# Fitting a nanobody to a Hahella polyketide synthase protein

How can a binder grip a small helical surface that mixes charged side chains, oily ones and exposed backbone? Covering nonpolar atoms tends to help, but a polar group stripped of water needs a new partner. The target posing this problem is a Hahella sequence annotated as "polyketide synthase modules and related protein", possibly a single domain of it.

Target sequence: MKLEKEYIVSFILDRASELTKTSREQLIGDTALASIGVDSLYAVLICGRLEDHFGIEIEPILMFEHRTANEVADALLKMAQPV

Starting nanobody: QVQLVESGGGSVQAGGSLRLSCAASGSKFSPSTMGWYRQAPGKQRELVAAINRDGIIFYADFVKGRFTISRDNAKNTVYLQMNSLKPEDTAVYYCKANYRNPANPWYSLKYWGQGTQVTVSS

A model of the two together, with the target as the first chain:
Amino acid sequence: MKLEKEYIVSFILDRASELTKTSREQLIGDTALASIGVDSLYAVLICGRLEDHFGIEIEPILMFEHRTANEVADALLKMAQPV
Amino acid sequence: QVQLVESGGGSVQAGGSLRLSCAASGSKFSPSTMGWYRQAPGKQRELVAAINRDGIIFYADFVKGRFTISRDNAKNTVYLQMNSLKPEDTAVYYCKANYRNPANPWYSLKYWGQGTQVTVSS
């Protein structure tokens, strides 16, 4: 499977929807995650799911330095080259 | 208890090849992700490559197509084929495996191998 930014963004938004109980259909890549209730605990949990799913170590600061799933996905792609 | 057994390290001349293997055992579940990290003296440990159960692959930038990661899900084994080796690739290479707890999907367990030395002479 080819890894694309849209896949990473969707993964992040699915996890944010699960944690905050926000309707997934209302979330887009530029949604400010804090505005829907992603606090520091939820950010750490999403970071852990990203690490588990992609198999790379991710510093939790990544989730705090970026406001949106698009920005997090861009940062993740810079850390490693997807196939 | 999960154990990771690494093999395939050693010494080669620049331009040579090595193939690393790492077999995970001790759980009835397969790892969600397996991968390779390396650490050279005086440097931080860094990702080399990772592959998940579905075949999604990440490579570090320095790999530049020289290394290929693959996985045999039936054997819970990950491989790293390293070609066109350079002296800069000299490091201890560590296998890593992540297991996700199906009963608590927000919880995972991470295991590391003992490391295997790769030395590339100029």
């Amino acid at each position: 499977m080819k890894l694309e930014k849209e896949y990473i963004v969707s993964f992040i938004l699915d996890r944010a929807s699960e944690l905050t109980k926000t309707s997934r259909e209302q979330l887009i890549g530029d949604t400010a995650l804090a505005s829907i209730g992603v606090d520091s605990l939820y950010a750490v949990l999403i970071c852990g799911r990203l690490e588990d799913h992609f198999g790379i170590e991710i510093e939790p600061i990544l989730m705090f330095e970026h406001r949106t799933a698009n920005e997090v996905a861009d940062a993740l792609l810079k850390m490693a080259q997807p196939v | 208890q999960v154990q990771l057994v690494e093999s395939g390290g050693g010494s080669v001349q620049a331009g040579g090849s090595l193939r690393l293997s790492c077999a995970a055992s001790g759980s009835k579940f397969s790892p969600s992700t397996m991968g390779w990290y390396r650490q050279a003296p005086g440097k931080q440990r860094e990702l080399v490559a990772a592959i998940n159960r579905d075949g999604i692959i990440f490579y570090a930038d320095f790999v530049k197509g020289r290394f290929t990661i693959s996985r045999d899900n039936a054997k819970n084994t990950v491989y790293l084929q390293m070609n066109s080796l350079k002296p800069e690739d000299t490091a201890v290479y560590y296998c890593k495996a992540n297991y996700r707890n199906p009963a608590n999907p927000w919880y995972s367990l991470k295991y590391w191998g003992q490391g295997t030395q790769v030395t590339v002479s100029s």

Every complex here is a model, and every outcome is predicted from such models rather than measured. Numbering runs sequentially along each chain, not by an antibody scheme. Residues belong to the nanobody, whose binding loops are CDR1, CDR2 and CDR3, unless marked as the target's.

1. Problem: Tyr99 in CDR3 only grazes target Asp52. What does removing its hydroxyl with Y99F do? Solution: Predicted affinity is about the same, and the change is not kept. Phe99 is just as marginal, suggesting that the hydroxyl contributes little.

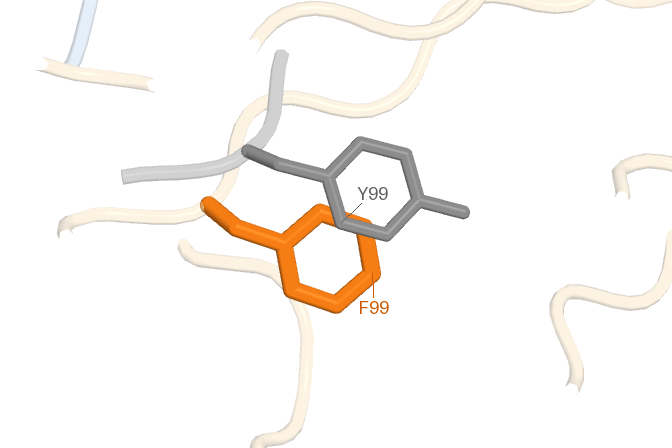
Y99F, with the old side chain gray and the new one orange; target residues, blue in close-ups, are too distant to appear here. Dashes in these pictures mark polar contacts in a single prediction; a bond that most other predictions lack is treated as absent in the text.

2. Problem: Tyr59 in CDR2 lies against target Val83 and shares a backbone hydrogen bond with target Gln81. Trp106 in CDR3 rests on target Arg15, Leu19, Leu45 and Arg49. How does Y59A+W106Y fare? Solution: The calculation disfavors it, so it is dropped. The variant cannot be placed reliably on the target. Both side chains shrink and may lose packing, but neither can be singled out.

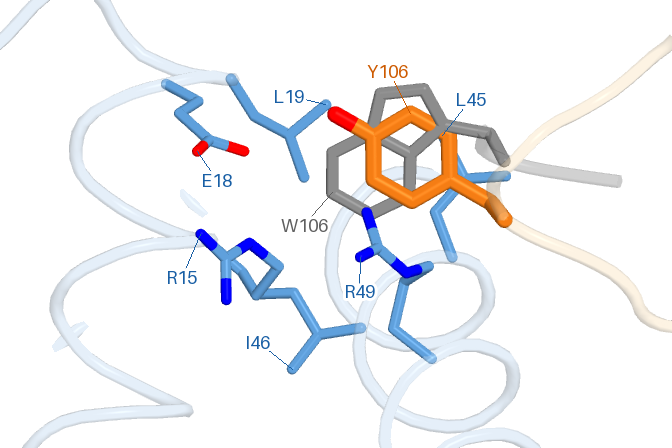
W106Y among target Arg15, Leu19, Leu45 and Arg49.

3. Problem: What if Y99Q puts a flexible amide where the ring brushes target Asp52? Solution: The calculation is indifferent, and Tyr99 stays. Gln99 remains peripheral, while Tyr107 gains contact with target Leu45 and Arg100 loses its salt bridge to target Asp52. These shifts may offset each other.

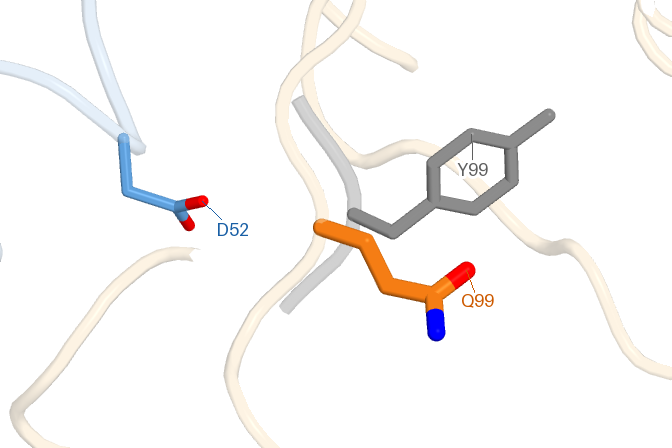
Y99Q beside target Asp52.

4. Problem: Thr33 in CDR1 touches target Gly55 and hydrogen-bonds to the backbone of target Asp52. Asn52 in CDR2 bonds to the backbone of target His53. What follows from T33V+N52F? Solution: The pair is predicted to diminish binding and is discarded. No dependable model emerges. Neither new side chain can make the old hydrogen bonds, a plausible cost at either position.

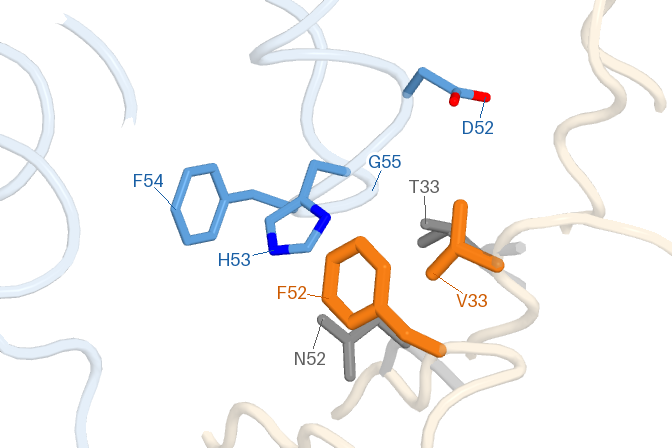
T33V+N52F near target Asp52, His53, Phe54 and Gly55.

5. Problem: Tyr59 meets target Gln81 and Val83, while Tyr99 skims target Asp52. What does Y59I+Y99Q do? Solution: Predicted affinity decreases, and both tyrosines stay. The new contacts are uncertain. Since Y99Q alone is neutral, suspicion falls on Ile59, whose branched shape may substitute poorly for the ring.

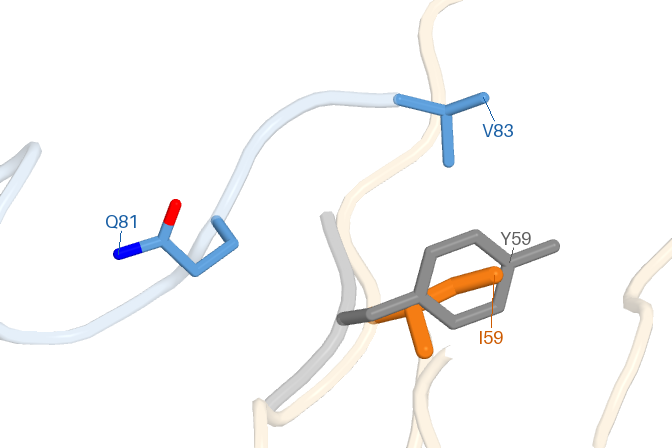
Y59I beside target Gln81 and Val83.

6. Problem: Ile57 in CDR2 leans on target Val83. How does the smaller, more polar side chain of I57T fare? Solution: It is disfavored by the calculation and set aside. The binding geometry is unresolved, but threonine may be a poorer partner for the valine in this design.

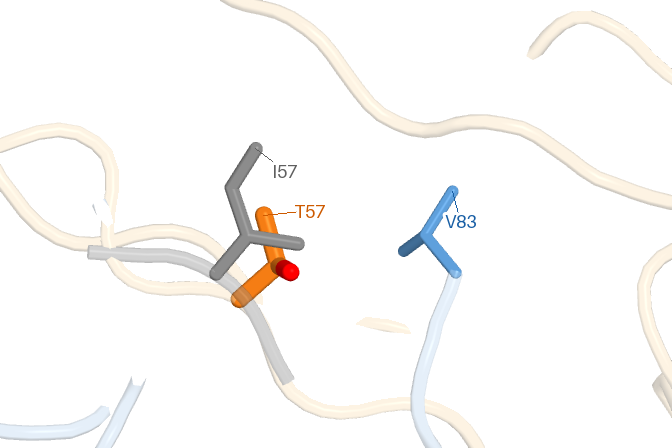
I57T beside target Val83.

7. Problem: Next to Ile57 and its partner, target Val83, Phe58 covers target Leu3, Phe54, Ile56 and Ala80. What happens with I57T+F58V? Solution: Predicted affinity decreases, so the starting design stands. No trustworthy arrangement is found. I57T is already unfavorable alone, so this says little about Val58.

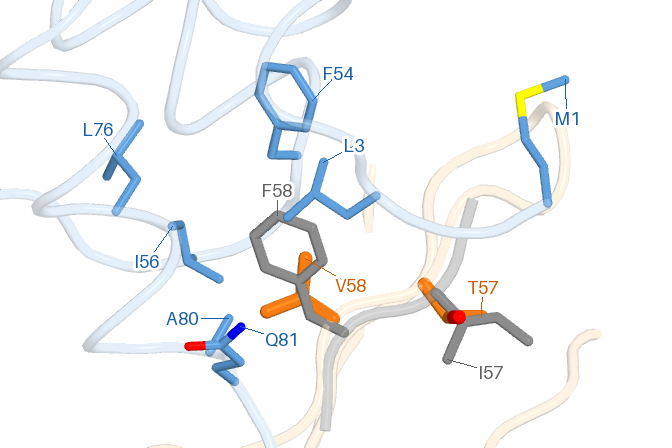
I57T+F58V with target Leu3, Phe54, Ile56 and Ala80.

8. Problem: The nanobody's Ile56 contacts target Met1, Leu3, Tyr7 and Phe54, adjoining the nonpolar patch under Phe58. What does shrinking both with I56V+F58S do? Solution: Predicted affinity is roughly unchanged, and the variant is not adopted. Its placement is uncertain, so contacts cannot explain why losing this much nonpolar surface is tolerated.

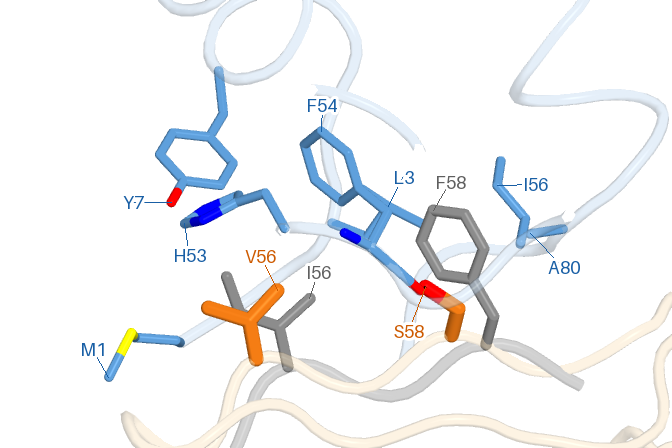
I56V+F58S with target Met1, Leu3, Tyr7, Phe54, Ile56 and Ala80.

9. Problem: F58L+Y99W replaces the ring on that nonpolar patch with leucine and enlarges the ring near target Asp52. What results? Solution: The combination is predicted to diminish binding and is left behind. Without a reliable model, a poor leucine fit cannot be told apart from crowding by tryptophan.

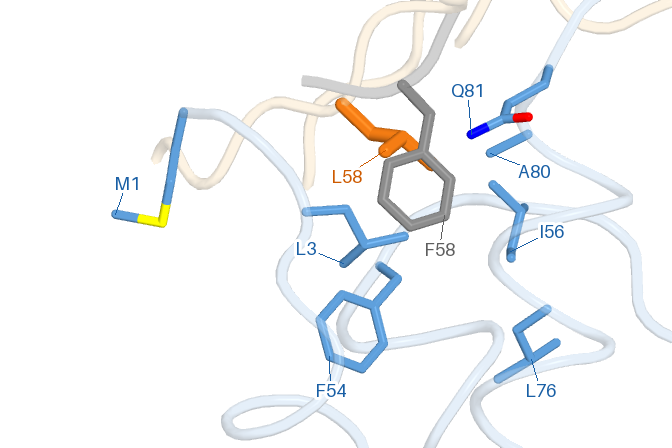
F58L facing target Leu3, Phe54, Ile56 and Ala80.

10. Problem: Thr33 bonds to the backbone of target Asp52 and sits against target Gly55. What if T33S removes its methyl group? Solution: Predicted affinity increases, making this the best design so far. Ser33 hydrogen-bonds to the backbone of both target Asp52 and Gly55, and Asn98 takes over from Ser108 in pressing against target Asp52. Losing the methyl probably lets the hydroxyl approach the backbone more favorably.

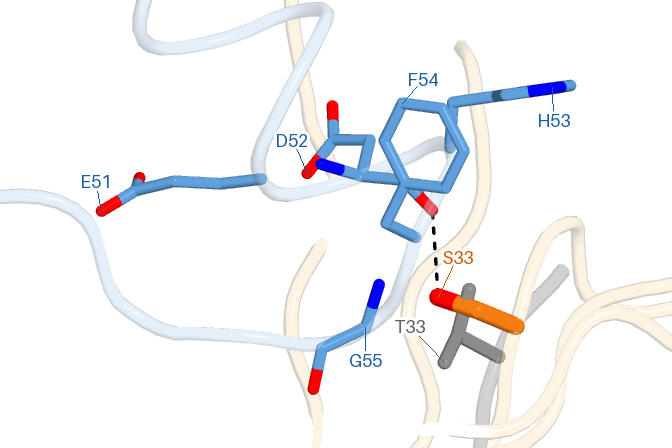
T33S along the target stretch from Glu51 to Gly55.

11. Problem: Ser32 in CDR1 now lightly touches target Asp52 and His53, while Ile56 meets target Met1, Leu3, Tyr7 and Phe54. How does S32E+I56V compare? Solution: The calculation favors it, and both changes carry forward. Glu32 lies against target His53 and hydrogen-bonds to it, and Val56 keeps isoleucine's partners. Salt bridges from Lys96 to target Glu57 and Lys110 to target Glu51 disappear. Glutamate's longer reach may explain the gain, though its effect is not isolated.

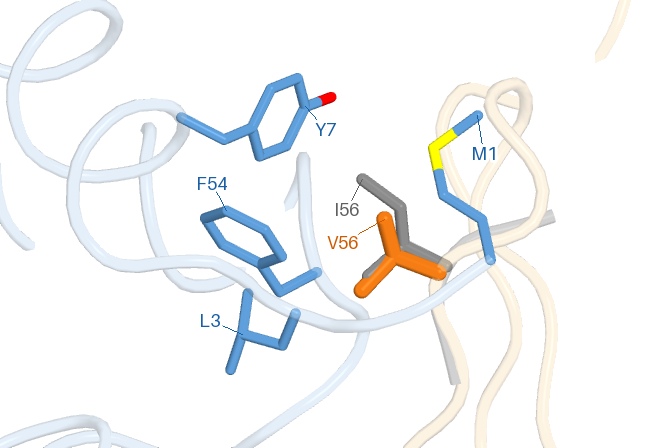
I56V among target Met1, Leu3, Tyr7 and Phe54.

12. Problem: Asn52 bonds to the backbone of target His53, and Trp106 spans target Arg15, Leu19, Leu45 and Arg49. What does N52Q+W106Y do? Solution: Predicted affinity decreases sharply, and neither change is kept. The complex cannot be modeled with confidence. A longer amide may overshoot the backbone, and a smaller ring may cover the leucines less fully.

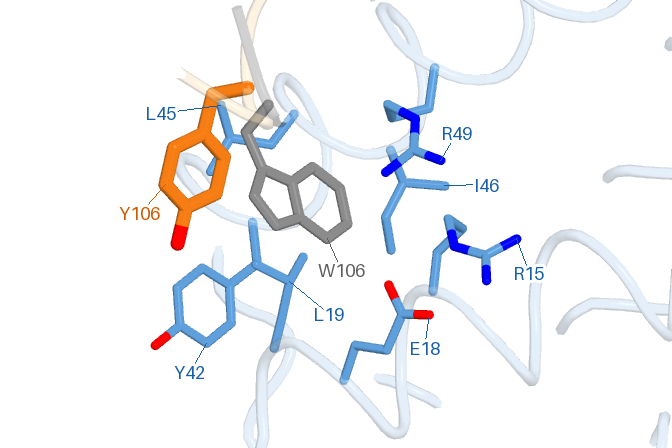
W106Y laid onto the earlier design's pose, near target Arg15, Leu19, Leu45 and Arg49.

13. Problem: Ile57 contacts target Val83, and Ser108 in CDR3 hardly reaches target Asp52. What comes of I57L+S108H? Solution: The variant is disfavored by the calculation and dropped. His108 meets target Gly48, Arg49 and Asp52, hydrogen-bonding to the aspartate, while Leu57 leaves target Val83 and merely brushes target Met1. The altered fit at 57, or the cost of burying histidine, may outweigh the added contacts.

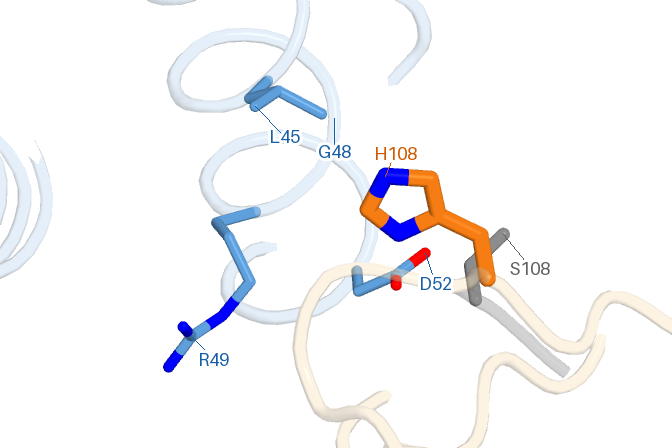
S108H near target Leu45, Gly48, Arg49 and Asp52.

14. Problem: N52F, now alone, puts an aromatic ring where asparagine bonds to the backbone of target His53. What is the effect? Solution: It is predicted to diminish binding greatly, so Asn52 stays. No credible placement emerges. Phenylalanine probably both forfeits the hydrogen bond and crowds the backbone. A need for a short polar group would also fit the earlier variants here.

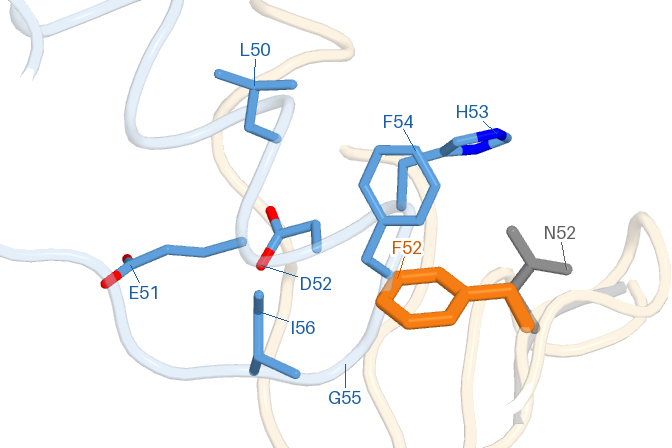
N52F laid onto the earlier design's pose, beside target Asp52, His53, Phe54 and Gly55.

15. Problem: Phe58 now rests on target Leu3, Ile56 and Ala80. How does F58I fare? Solution: It is predicted to boost binding and joins the best design so far. Ile58 keeps those partners, Asp61 meets target Pro82, and the Lys96 and Lys110 salt bridges return, while Ile57 and Tyr59 lose their packing against target Val83. Isoleucine may let the whole interface settle differently. Valine, serine and leucine came with other changes in an earlier design, so they offer no clean comparison.

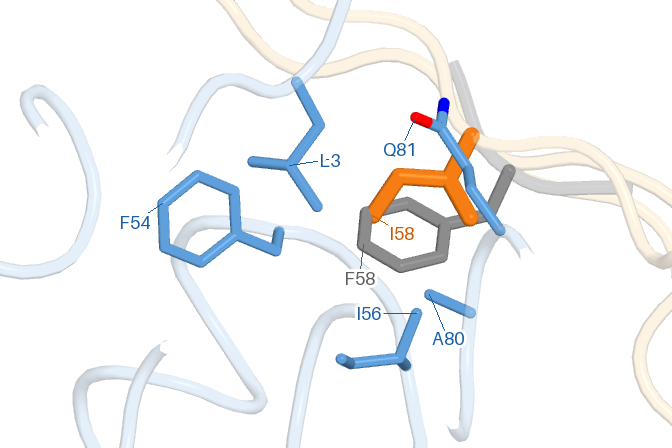
F58I facing target Leu3, Phe54, Ile56 and Ala80.

16. Problem: Ala50 in CDR2 sits against target Gly55. What does the larger, polar ring of A50H bring? Solution: Predicted affinity decreases, and alanine is retained. His50 bonds to the backbone of target His53 and Gly55 and touches target Phe54, while Arg100 regains its salt bridge to target Asp52. However, Ser33 and Tyr37 lose their hydrogen bonds to target Gly55, and Glu32 its packing against target Asp52. Histidine seems to displace better interactions than it supplies.

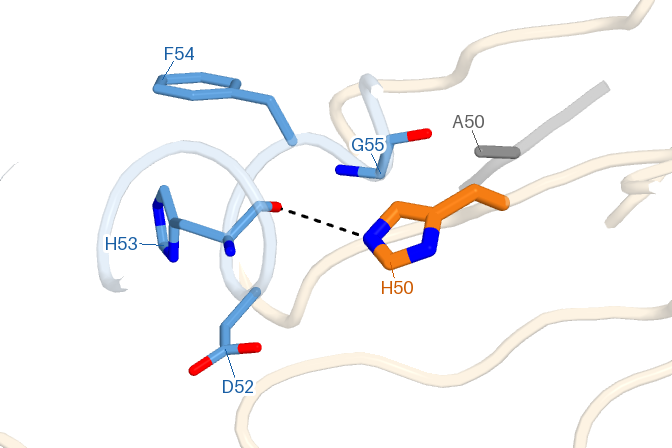
A50H beside target Asp52, His53, Phe54 and Gly55.

17. Problem: Arg100 in CDR3 lies near target Arg49, and Ser108 now hydrogen-bonds to target Asp52. What happens with R100L+S108G? Solution: The calculation favors the pair, and both are kept. Leu100 nestles against target Arg49, while Gly108 scarcely contacts target Asp52. Replacing repulsion between positive charges with packing plausibly outweighs the lost hydrogen bond, although glycine could also help by relaxing the loop.

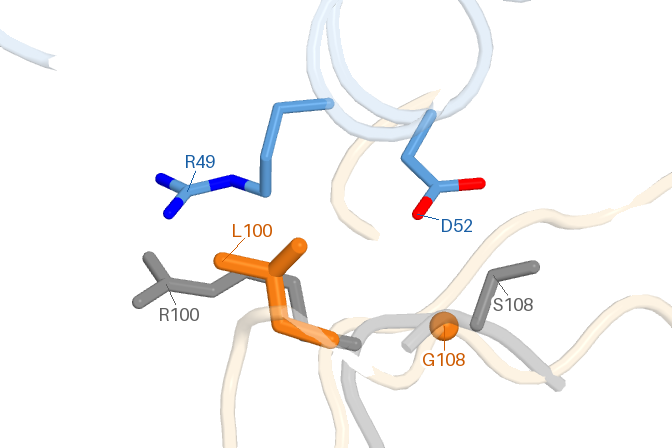
R100L+S108G with target Arg49 and Asp52.

18. Problem: Lys28 in CDR1 has no lasting target contact, and Ile57 now shares a backbone hydrogen bond with target Met1. What does K28S+I57T do? Solution: Predicted affinity holds about level, and the changes are not adopted. Ser28 likewise finds no steady partner, and Thr57 preserves the backbone bond. Threonine may be tolerated now because position 57 no longer leans on target Val83.

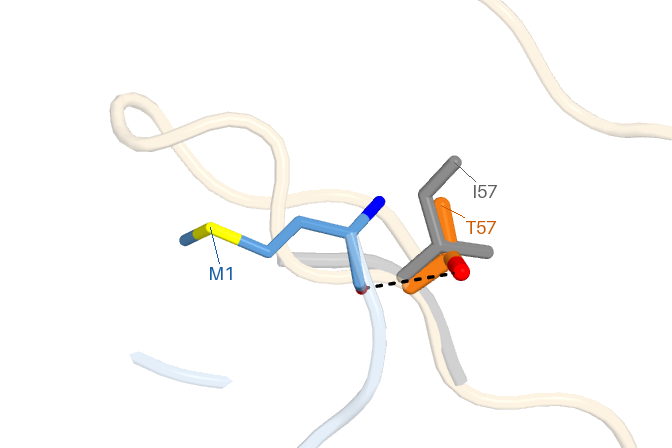
I57T beside target Met1.

The best design overall is variant 17, which carries S32E+T33S+I56V+F58I+R100L+S108G. The calculation strongly favors it over the start and models its interface with confidence.

Final sequence: QVQLVESGGGSVQAGGSLRLSCAASGSKFSPESMGWYRQAPGKQRELVAAINRDGVIIYADFVKGRFTISRDNAKNTVYLQMNSLKPEDTAVYYCKANYLNPANPWYGLKYWGQGTQVTVSS

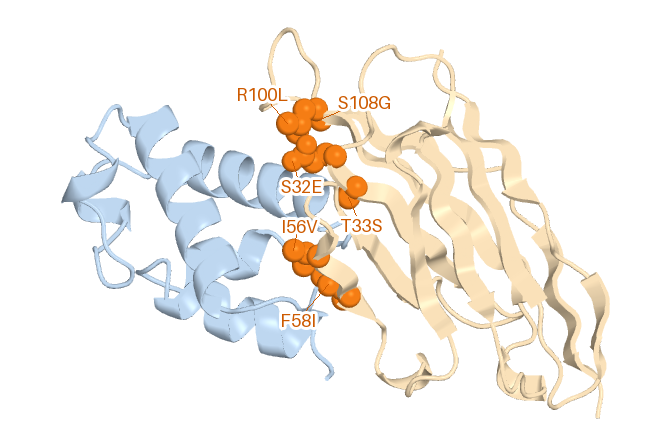
The final complex, with the target pale blue, the nanobody pale orange and side chains that differ from the start as orange spheres.

What does this target want from a binder? Along the target backbone from Asp52 to Gly55, the predictions favor hydrogen bonds from Ser33, Tyr37 and Asn52, with a small Ala50 alongside and Glu32 reaching target His53. On the nonpolar patch around target Leu3, they favor a design with compact, branched Val56 and Ile58. Near target Arg49, the preferred design offers uncharged Leu100 and the broad ring of Trp106, while Lys96 pairs with target Glu57 and Lys110 with target Glu51 and Asp52. Among the retained changes, only Ser33 and Ile58 are shown to help on their own.

The predictions argue against bulky rings at positions 50 and 52 and, less directly, against a positive charge at 100 or a smaller ring at 106. They also caution against choosing a side chain merely because it adds contacts, since it may disturb the hydrogen bonds its neighbors already make.